Mutating a minibinder against a stress-response A/B barrel protein

The starting design was a minibinder of 71 residues, modelled against a stress-response A/B barrel domain-containing protein from Acidobacteriota. All structures and effects described here came from computation, and none was measured in an experiment.

Target sequence: MIVHVVLFRPRPDVSDAEREGLLESMRVAAREVPSVRGFRIGAHLDPPPTYVLGGFPSFPWIALLEFDDTAGLQAYLTHPLHRDLGTRFNATAEAALIYDYEIAEAMK

Starting binder sequence: GLSLKELSREAAPLAKEAAAAGELKPSSFYVNDDGEVSIQIVAETKAAVRRVGETNPEFLALVNDMISAQV

Modelled complex:
């Protein structure tokens, strides 16, 4: 299983409507692109746990997308709905970190 | 359209030039052994890239395409 992780922060001047438009474009892409097996959006905890150091970059939002394999991820990243999402993301988000993980069974 | 790998190889020399000119912090990007650049997606770096784009619009276009292609 592949998990595509997007930590992101919208610009502070983004309207509620612009932010919701970005989130909706993520939902549309995740729902309509056949290779997407799972999708979640989360908000950063506030207040954060006491072990979180201040002064480091933080991201108010996380998107998590699941795929069977790297071919499924590549099909998502090249899909026209992802192109529309990517354009909106670049116009809306001021910061992002993007990671891809292979998820193995935690138990033997 | 260019793949993310092709975009990142095209952008790498331009990022290095911008850094040599003092227009982009060296800490804001990394070039791997294959000549592919990764550029931080943060407000300060996006602003620096936009400023470089005033005199090098190809660099700005490449970075914008890279961001759009990987999210």
């Amino acid at each position: 299983m592949i998990v595509h992780v997007v930590l992101f922060r919208p610009r502070p001047d983004v309207s509620d409507a612009e932010r919701e438009g970005l989130l909706e474009s993520m939902r549309v892409a995740a729902r309509e692109v056949p290779s997407v097996r799972g999708f979640r959006i989360g908000a950063h905890l506030d207040p954060p746990p006491t072990y979180v150091l201040g002064g480091f970059p933080s991201f108010p939002w996380i998107a998590l997308l699941e795929f069977d394999d790297t071919a499924g991820l590549q099909a998502y990243l090249t899909h026209p709905l992802h192109r529309d999402l990517g354009t909106r993301f670049n116009a809306t988000a001021e910061a992002a970190l993007i990671y891809d993980y292979e998820i193995a069974e935690a138990m033997k | 359209g260019l793949s993310l790998k092709e975009l990142s190889r095209e952008a790498a020399p331009l990022a290095k030039e911008a850094a040599a000119a003092g227009e982009l912090k060296p800490s804001s990007f990394y070039v791997n052994d294959d000549g592919e650049v990764s550029i931080q997606i943060v407000a300060e770096t996006k602003a620096a890239v936009r400023r470089v784009g005033e005199t090098n619009p190809e660099f700005l276009a490449l970075v914008n395409d890279m961001i759009s292609a990987q999210v």

The binder sat across a strand and a neighboring helix of the target. At the strand, its Ile41 and Ala43 formed backbone hydrogen bonds with the target's Ala96 and Glu94, and Ile41 also leaned against Ala95 and Ala96. Lys46, in the binder's second helix, lay along Glu94 and hydrogen-bonded to the target's Asn90 and Ala93.

From the binder's third helix, Asn64 and Ile67 met Asn90, Ser68 bonded to the backbone of Gly86, and Gln70 rested against Ile98. The terminal Val71 contacted the target's Phe89 and Ile98, with a backbone hydrogen bond to His4. Each step mutated the parent, meaning the best design up to that point, and was compared with it.

The first step changed the binder's Ala69 to Pro, and the variant ranked worse. Alanine had only grazed the target's Leu77 and His82, and with proline the binder could not be placed reliably. Proline lacks the amide hydrogen that a helix uses, so it may have distorted the end of the third helix, where several contacting residues lay.

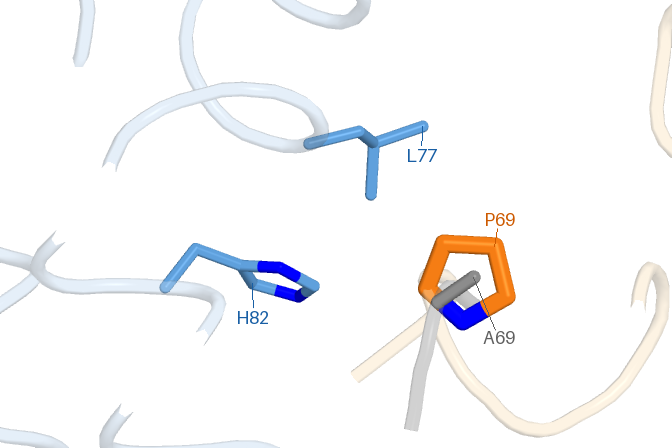
Ala69 to Pro near the target's Leu77 and His82, with the old side chain in gray, the new one in orange and target residues in blue. The close-ups each come from a single predicted structure, whose polar contacts are dashed; a bond that most other predictions lack is treated as absent in the text.

Next, Asn64 to Glu together with Ala69 to Ser underperformed in silico. Asn64 had hydrogen-bonded to the target's Asn90, while Ala69 had contributed little contact, and the variant's position on the target was uncertain. Glutamate is longer than asparagine and cannot donate a side-chain hydrogen bond, and serine favors a helix less than alanine does. Either could have been responsible.

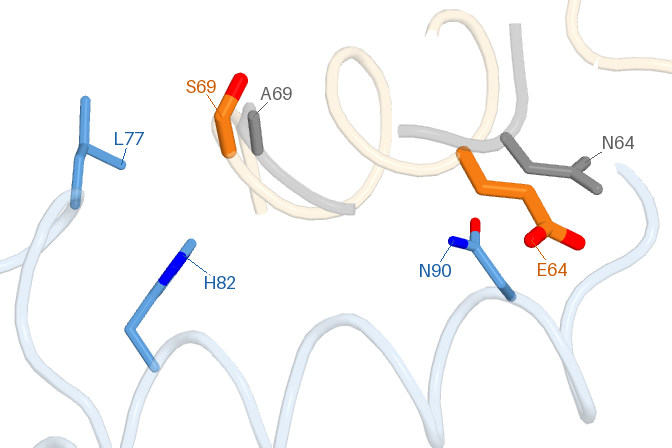
Asn64 to Glu and Ala69 to Ser, with the target's Leu77, His82 and Asn90.

Lys46 to Arg, combined with Ala69 to Gln, was predicted to stabilize the complex greatly. Arginine kept hydrogen bonds to Asn90 and the Ala93 backbone and still lay along Glu94, though lysine's bond to the Asn90 backbone was gone. Gln69 merely brushed Leu77. Elsewhere the binder's Ile67 gained contact with Phe89 and Asn64 rearranged against Asn90, while Ser68 lost its bond to Gly86 and Gln70 left Ile98.

These exchanges did not clearly explain so large a gain, and the step could not apportion it between the mutations. Both were carried into the new parent.

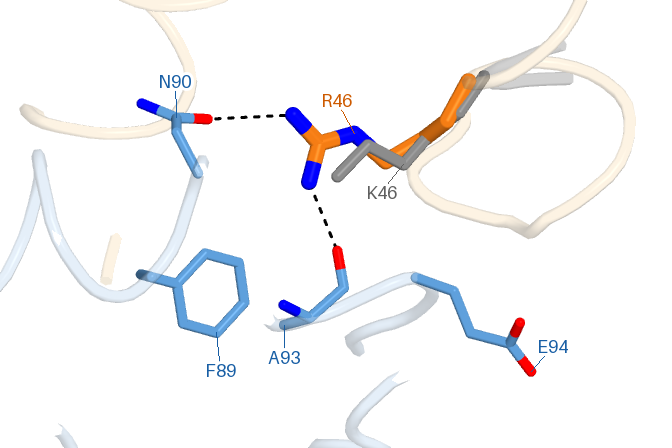
Lys46 to Arg, with the target's Phe89, Asn90, Ala93 and Glu94.

The following step paired Arg46 to Asn with Gln70 to Asn, and it ranked far worse. Arg46 had linked the target's Asn90, Ala93 and Glu94, and Gln70 had made a backbone hydrogen bond to His4. No dependable binding geometry emerged. Asparagine is polar but probably too short to span what arginine had, although the mutation at 70 may also have contributed.

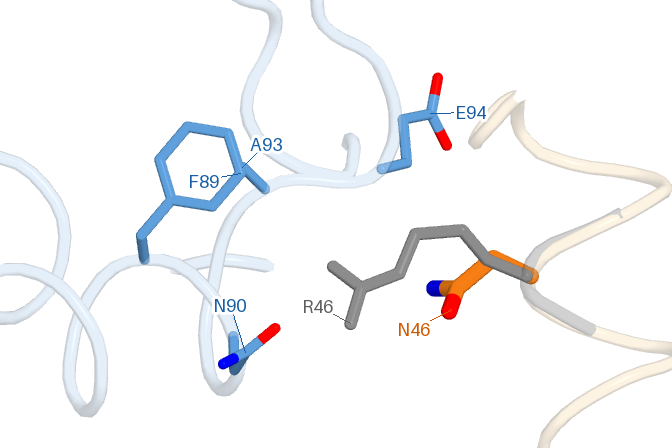
Arg46 to Asn, with the variant laid onto the earlier design's pose beside the target's Phe89, Asn90, Ala93 and Glu94.

In the binder's loop, Ile41 to Asp with Val42 to Gly was predicted to be strongly deleterious. Ile41 had covered the target's Ala95 and Ala96 while bonding to the Ala96 backbone, and Val42 had lightly touched Glu94 and Ala95. The model no longer settled on a trustworthy arrangement. A charge against nonpolar alanines would be costly, and glycine could have loosened a backbone that needed to line up with the strand.

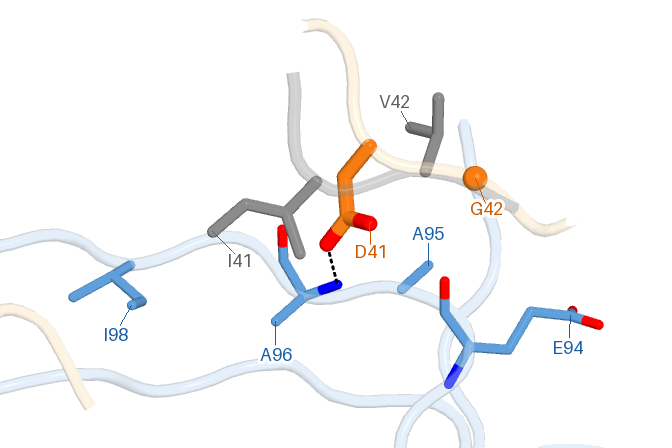
Ile41 to Asp and Val42 to Gly, with the target's Glu94, Ala95, Ala96 and Ile98.

At the binder's C-terminus, Val71 to Tyr underperformed by a wide margin in silico. Valine had fitted against the target's Phe89 and Ile98 while its backbone bonded to His4. With tyrosine the placement was unreliable, suggesting that a large ring was hard to accommodate there.

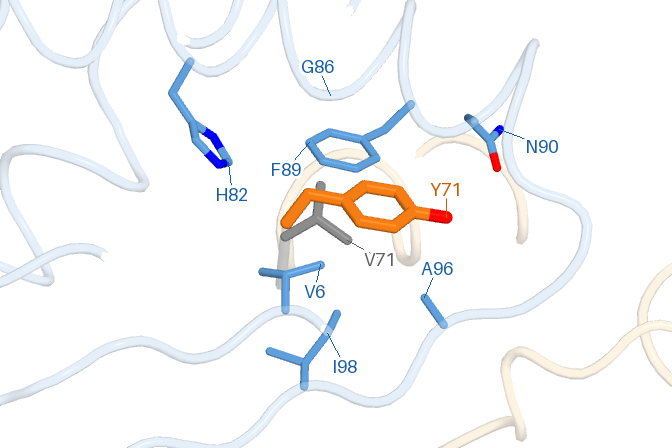
Val71 to Tyr, with surrounding target residues including His82, Phe89 and Ile98.

Val71 to Trp was predicted to destabilize the complex severely. Valine's contacts with Phe89, Ile98 and His4 again gave way to an ill-defined complex. Tryptophan offers plenty of hydrophobic surface, but that helps only where it fits, and this site seemed to prefer something compact.

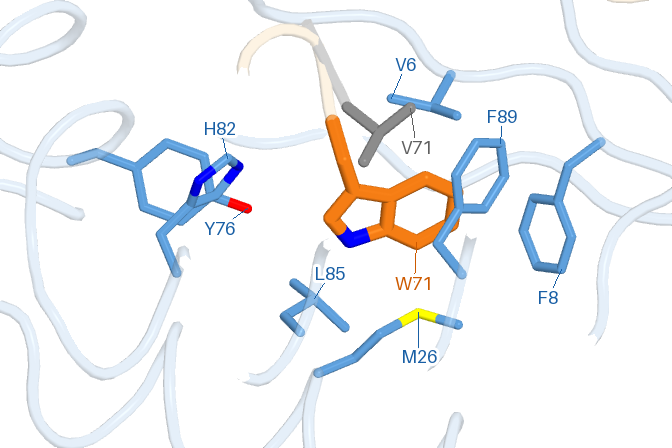
Val71 to Trp, with target residues including Val6, Phe8, Leu85 and Phe89.

Back in the loop, Val42 to Thr was predicted to be neutral. Threonine has nearly the shape of valine, with a hydroxyl in place of a methyl, and it skimmed the target's Glu94 and Ala95 just as valine had. The binder's Val71 lost contact with Ile98, and the parent was retained.

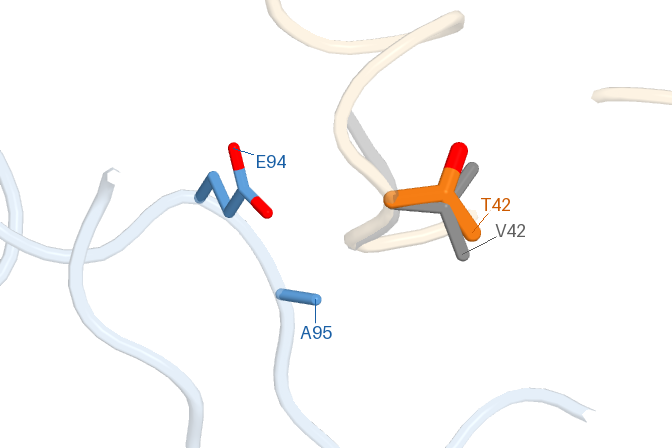
Val42 to Thr beside the target's Glu94 and Ala95.

With Arg46 to Phe, the design ranked far below the parent and could not be positioned with confidence. A phenyl ring cannot donate the hydrogen bonds that arginine had made to the target's Asn90 and Ala93. This single mutation suggested that the site called for a polar tip, and that bulk was no substitute.

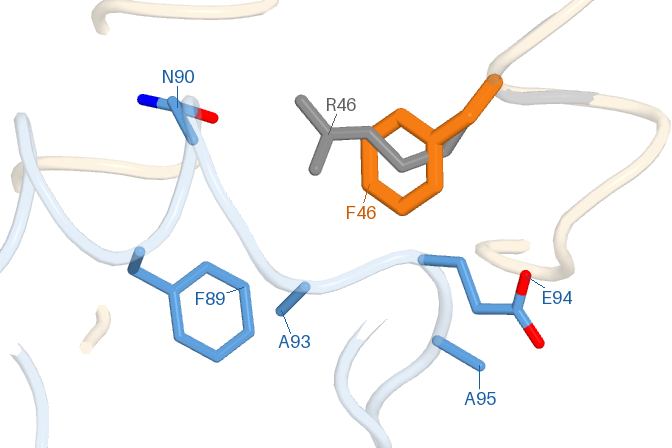
Arg46 to Phe, with the variant laid onto the earlier design's pose near the target's Asn90, Ala93 and Glu94.

Arg46 to Leu and Gln69 to Met, made together, were predicted to be highly deleterious. The docking was again uncertain. Gln69 had been in only glancing contact with the target's Leu77, whereas leucine at 46 removed the donors for Asn90 and Ala93. That loss was the likelier cause, given the phenylalanine result, but methionine was not tested alone.

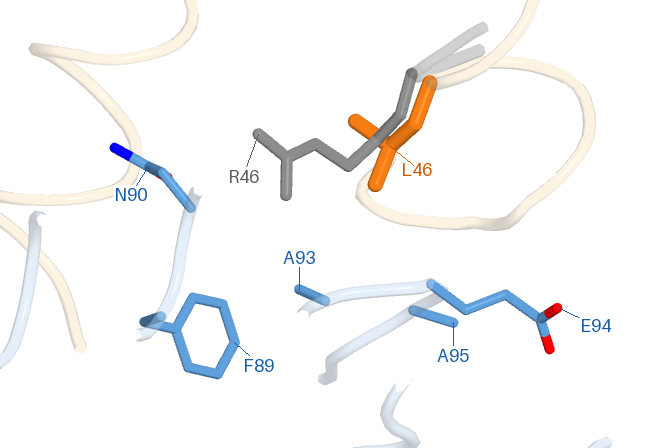
Arg46 to Leu, with the target's Phe89, Asn90, Ala93, Glu94 and Ala95.

In the third helix, Ser68 to Ile outperformed the parent in silico by a large margin. Serine had been touching just Gly86, while isoleucine spread across the target's Arg83, Gly86, Thr87 and Asn90. Glycine has no side chain and leaves a shallow hollow on a helix face, which the branched isoleucine plausibly filled.

Around it, the binder's Asp65 gained a salt bridge with Arg83, Arg46 bonded to the Asn90 backbone, and Gln70 returned to Ile98. Backbone hydrogen bonds from Asn64 to Asn90 and from Gln70 to His4 were lost. The Ile68 design became the parent.

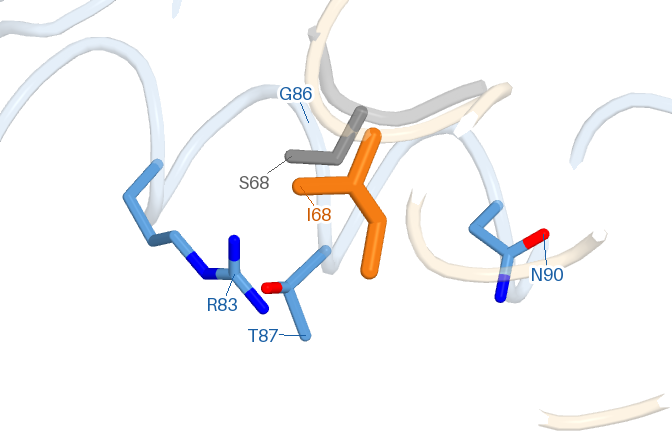
Ser68 to Ile, with the target's Arg83, Gly86, Thr87 and Asn90.

On this parent, Val71 to Tyr ranked far worse. This time its contacts could be read: tyrosine kept the bond to His4 and the contacts with Phe89 and Ile98, and also reached Gly86 and Asn90. Gln70 regained its bond to His4 but left Ile98, while Arg46 lost contact with Glu94 and Asn64 with Asn90. The ring apparently made room for itself at the expense of other binder residues.

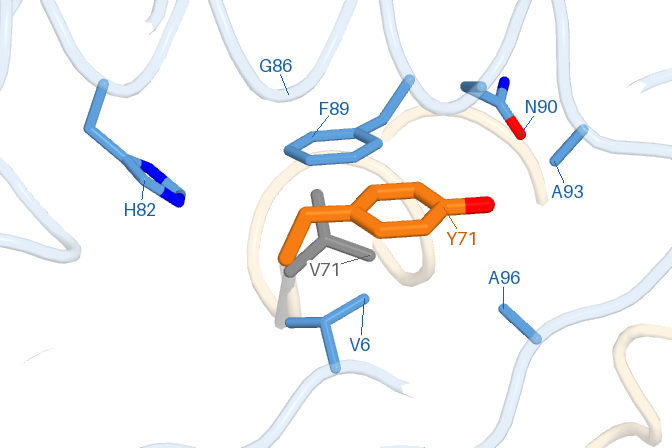
Val71 to Tyr, with target residues including Gly86, Phe89 and Asn90.

Ile68 to Leu was predicted to destabilize the complex sharply. Where isoleucine had nestled among the target's Arg83, Gly86, Thr87 and Asn90, leucine yielded no convincing placement. The two are isomers, but leucine branches one carbon farther from the backbone. The inference was that shape mattered here beyond hydrophobicity.

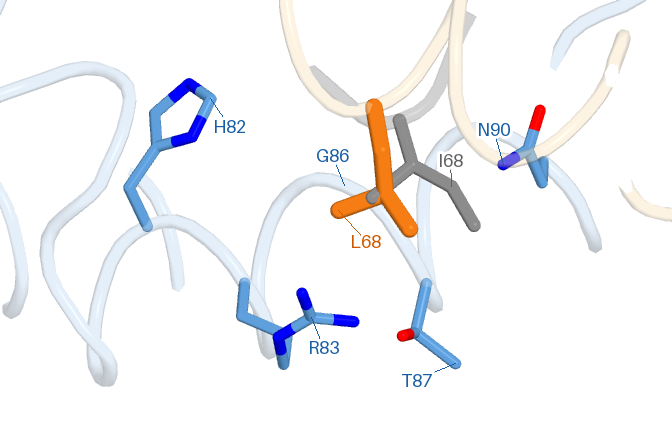
Ile68 to Leu, with the target's His82, Arg83, Gly86, Thr87 and Asn90.

Val42 to Thr, now made alongside Ile68, was predicted to be beneficial and was carried forward. Both side chains only skimmed the target's Glu94 and Ala95, so the contacts did not explain the gain. The same mutation had been neutral earlier, which suggested that its effect depended on the rest of the design.

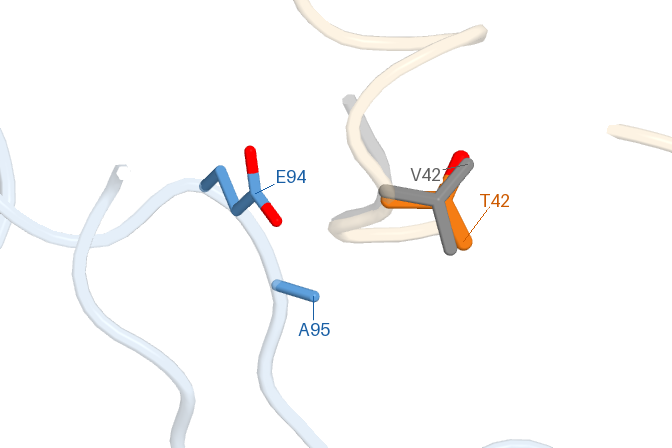
Val42 to Thr, with the target's Glu94 and Ala95.

Next door, Ile41 to Ala heavily underperformed in silico. Alanine preserved the backbone bond and contact with the target's Ala96 but no longer reached Ala95. The binder's Ala43 also lost its backbone bond to Glu94, and Gln70 traded Ile98 for a bond to His4. The bulk of isoleucine therefore seemed to help hold the loop against the strand, consistent with the earlier variant carrying aspartate.

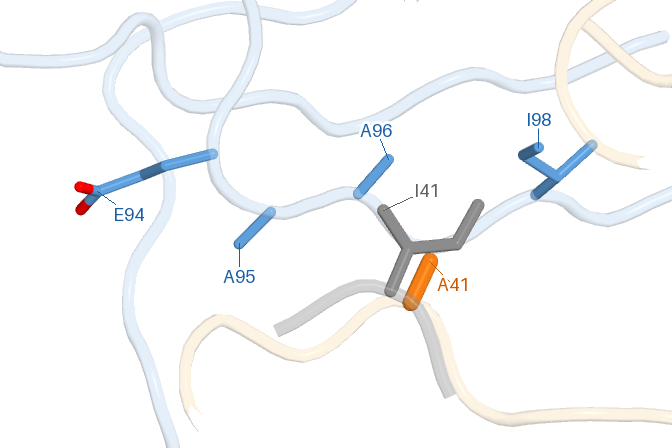
Ile41 to Ala, with the target's Glu94, Ala95, Ala96 and Ile98.

Gln69 to Ile ranked worse than the parent. Each side chain made only faint contact with the target's Leu77, His82 and Arg83, so the contacts offered no explanation. Isoleucine, like proline and serine, is less favorable in a helix than glutamine or alanine, and here it may have gained too little burial to compensate.

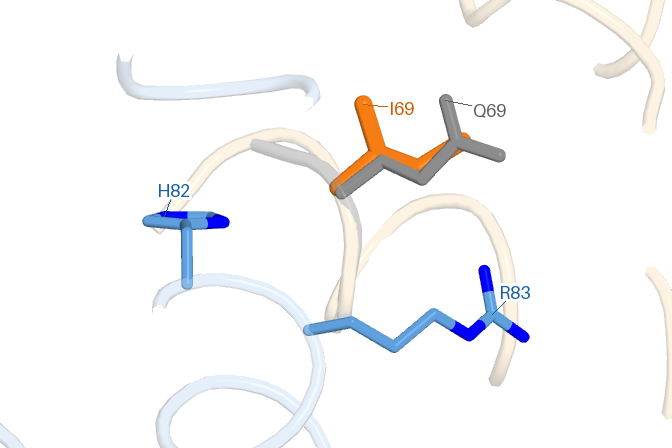
Gln69 to Ile near the target's His82 and Arg83.

Arg46 to Lys, a return to the starting residue, was predicted to be deleterious. Lysine made the same kinds of contact with the target's Asn90, Ala93 and Glu94. Nearby, however, Ile68 lost touch with Asn90, and Asn64 exchanged its packing there for a hydrogen bond. Arginine's broad guanidinium group may have organized this region better. The step isolated an advantage for arginine, at least on this parent.

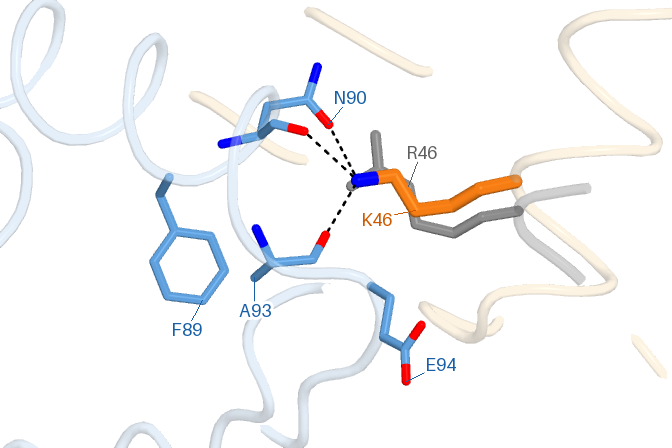
Arg46 to Lys, with the target's Phe89, Asn90, Ala93 and Glu94.

The best design overall carried Val42 to Thr, Lys46 to Arg, Ser68 to Ile and Ala69 to Gln. It ranked far better than the starting design, and its interface was predicted with confidence.

Final binder sequence: GLSLKELSREAAPLAKEAAAAGELKPSSFYVNDDGEVSIQITAETRAAVRRVGETNPEFLALVNDMIIQQV

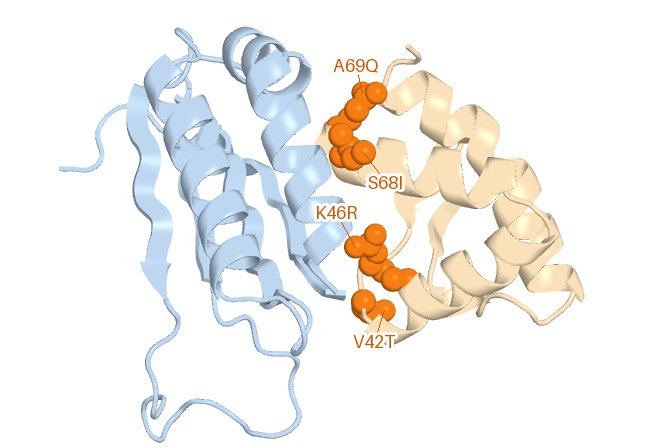
The whole final complex, with the target in pale blue, the binder in pale orange and the side chains that differ from the start as orange spheres.

Along the target's strand, the predictions favored backbone pairing from binder positions 41 and 43, with a substantial hydrophobic side chain at 41 over Ala95 and Ala96. At 46 they favored a long, positively charged hydrogen-bond donor for Asn90 and Ala93, arginine above lysine. On the target's helix they favored isoleucine at 68 over Gly86, flanked by the binder's Ile67 against Phe89 and Asp65 paired with Arg83. A compact valine suited 71, while threonine at 42 and glutamine at 69 were preferred despite making little contact.

The predictions argued against short or nonpolar side chains at 46, trimming Ile41, leucine at 68, proline or isoleucine at 69, and large aromatic rings at 71, even when a ring touched more of the target.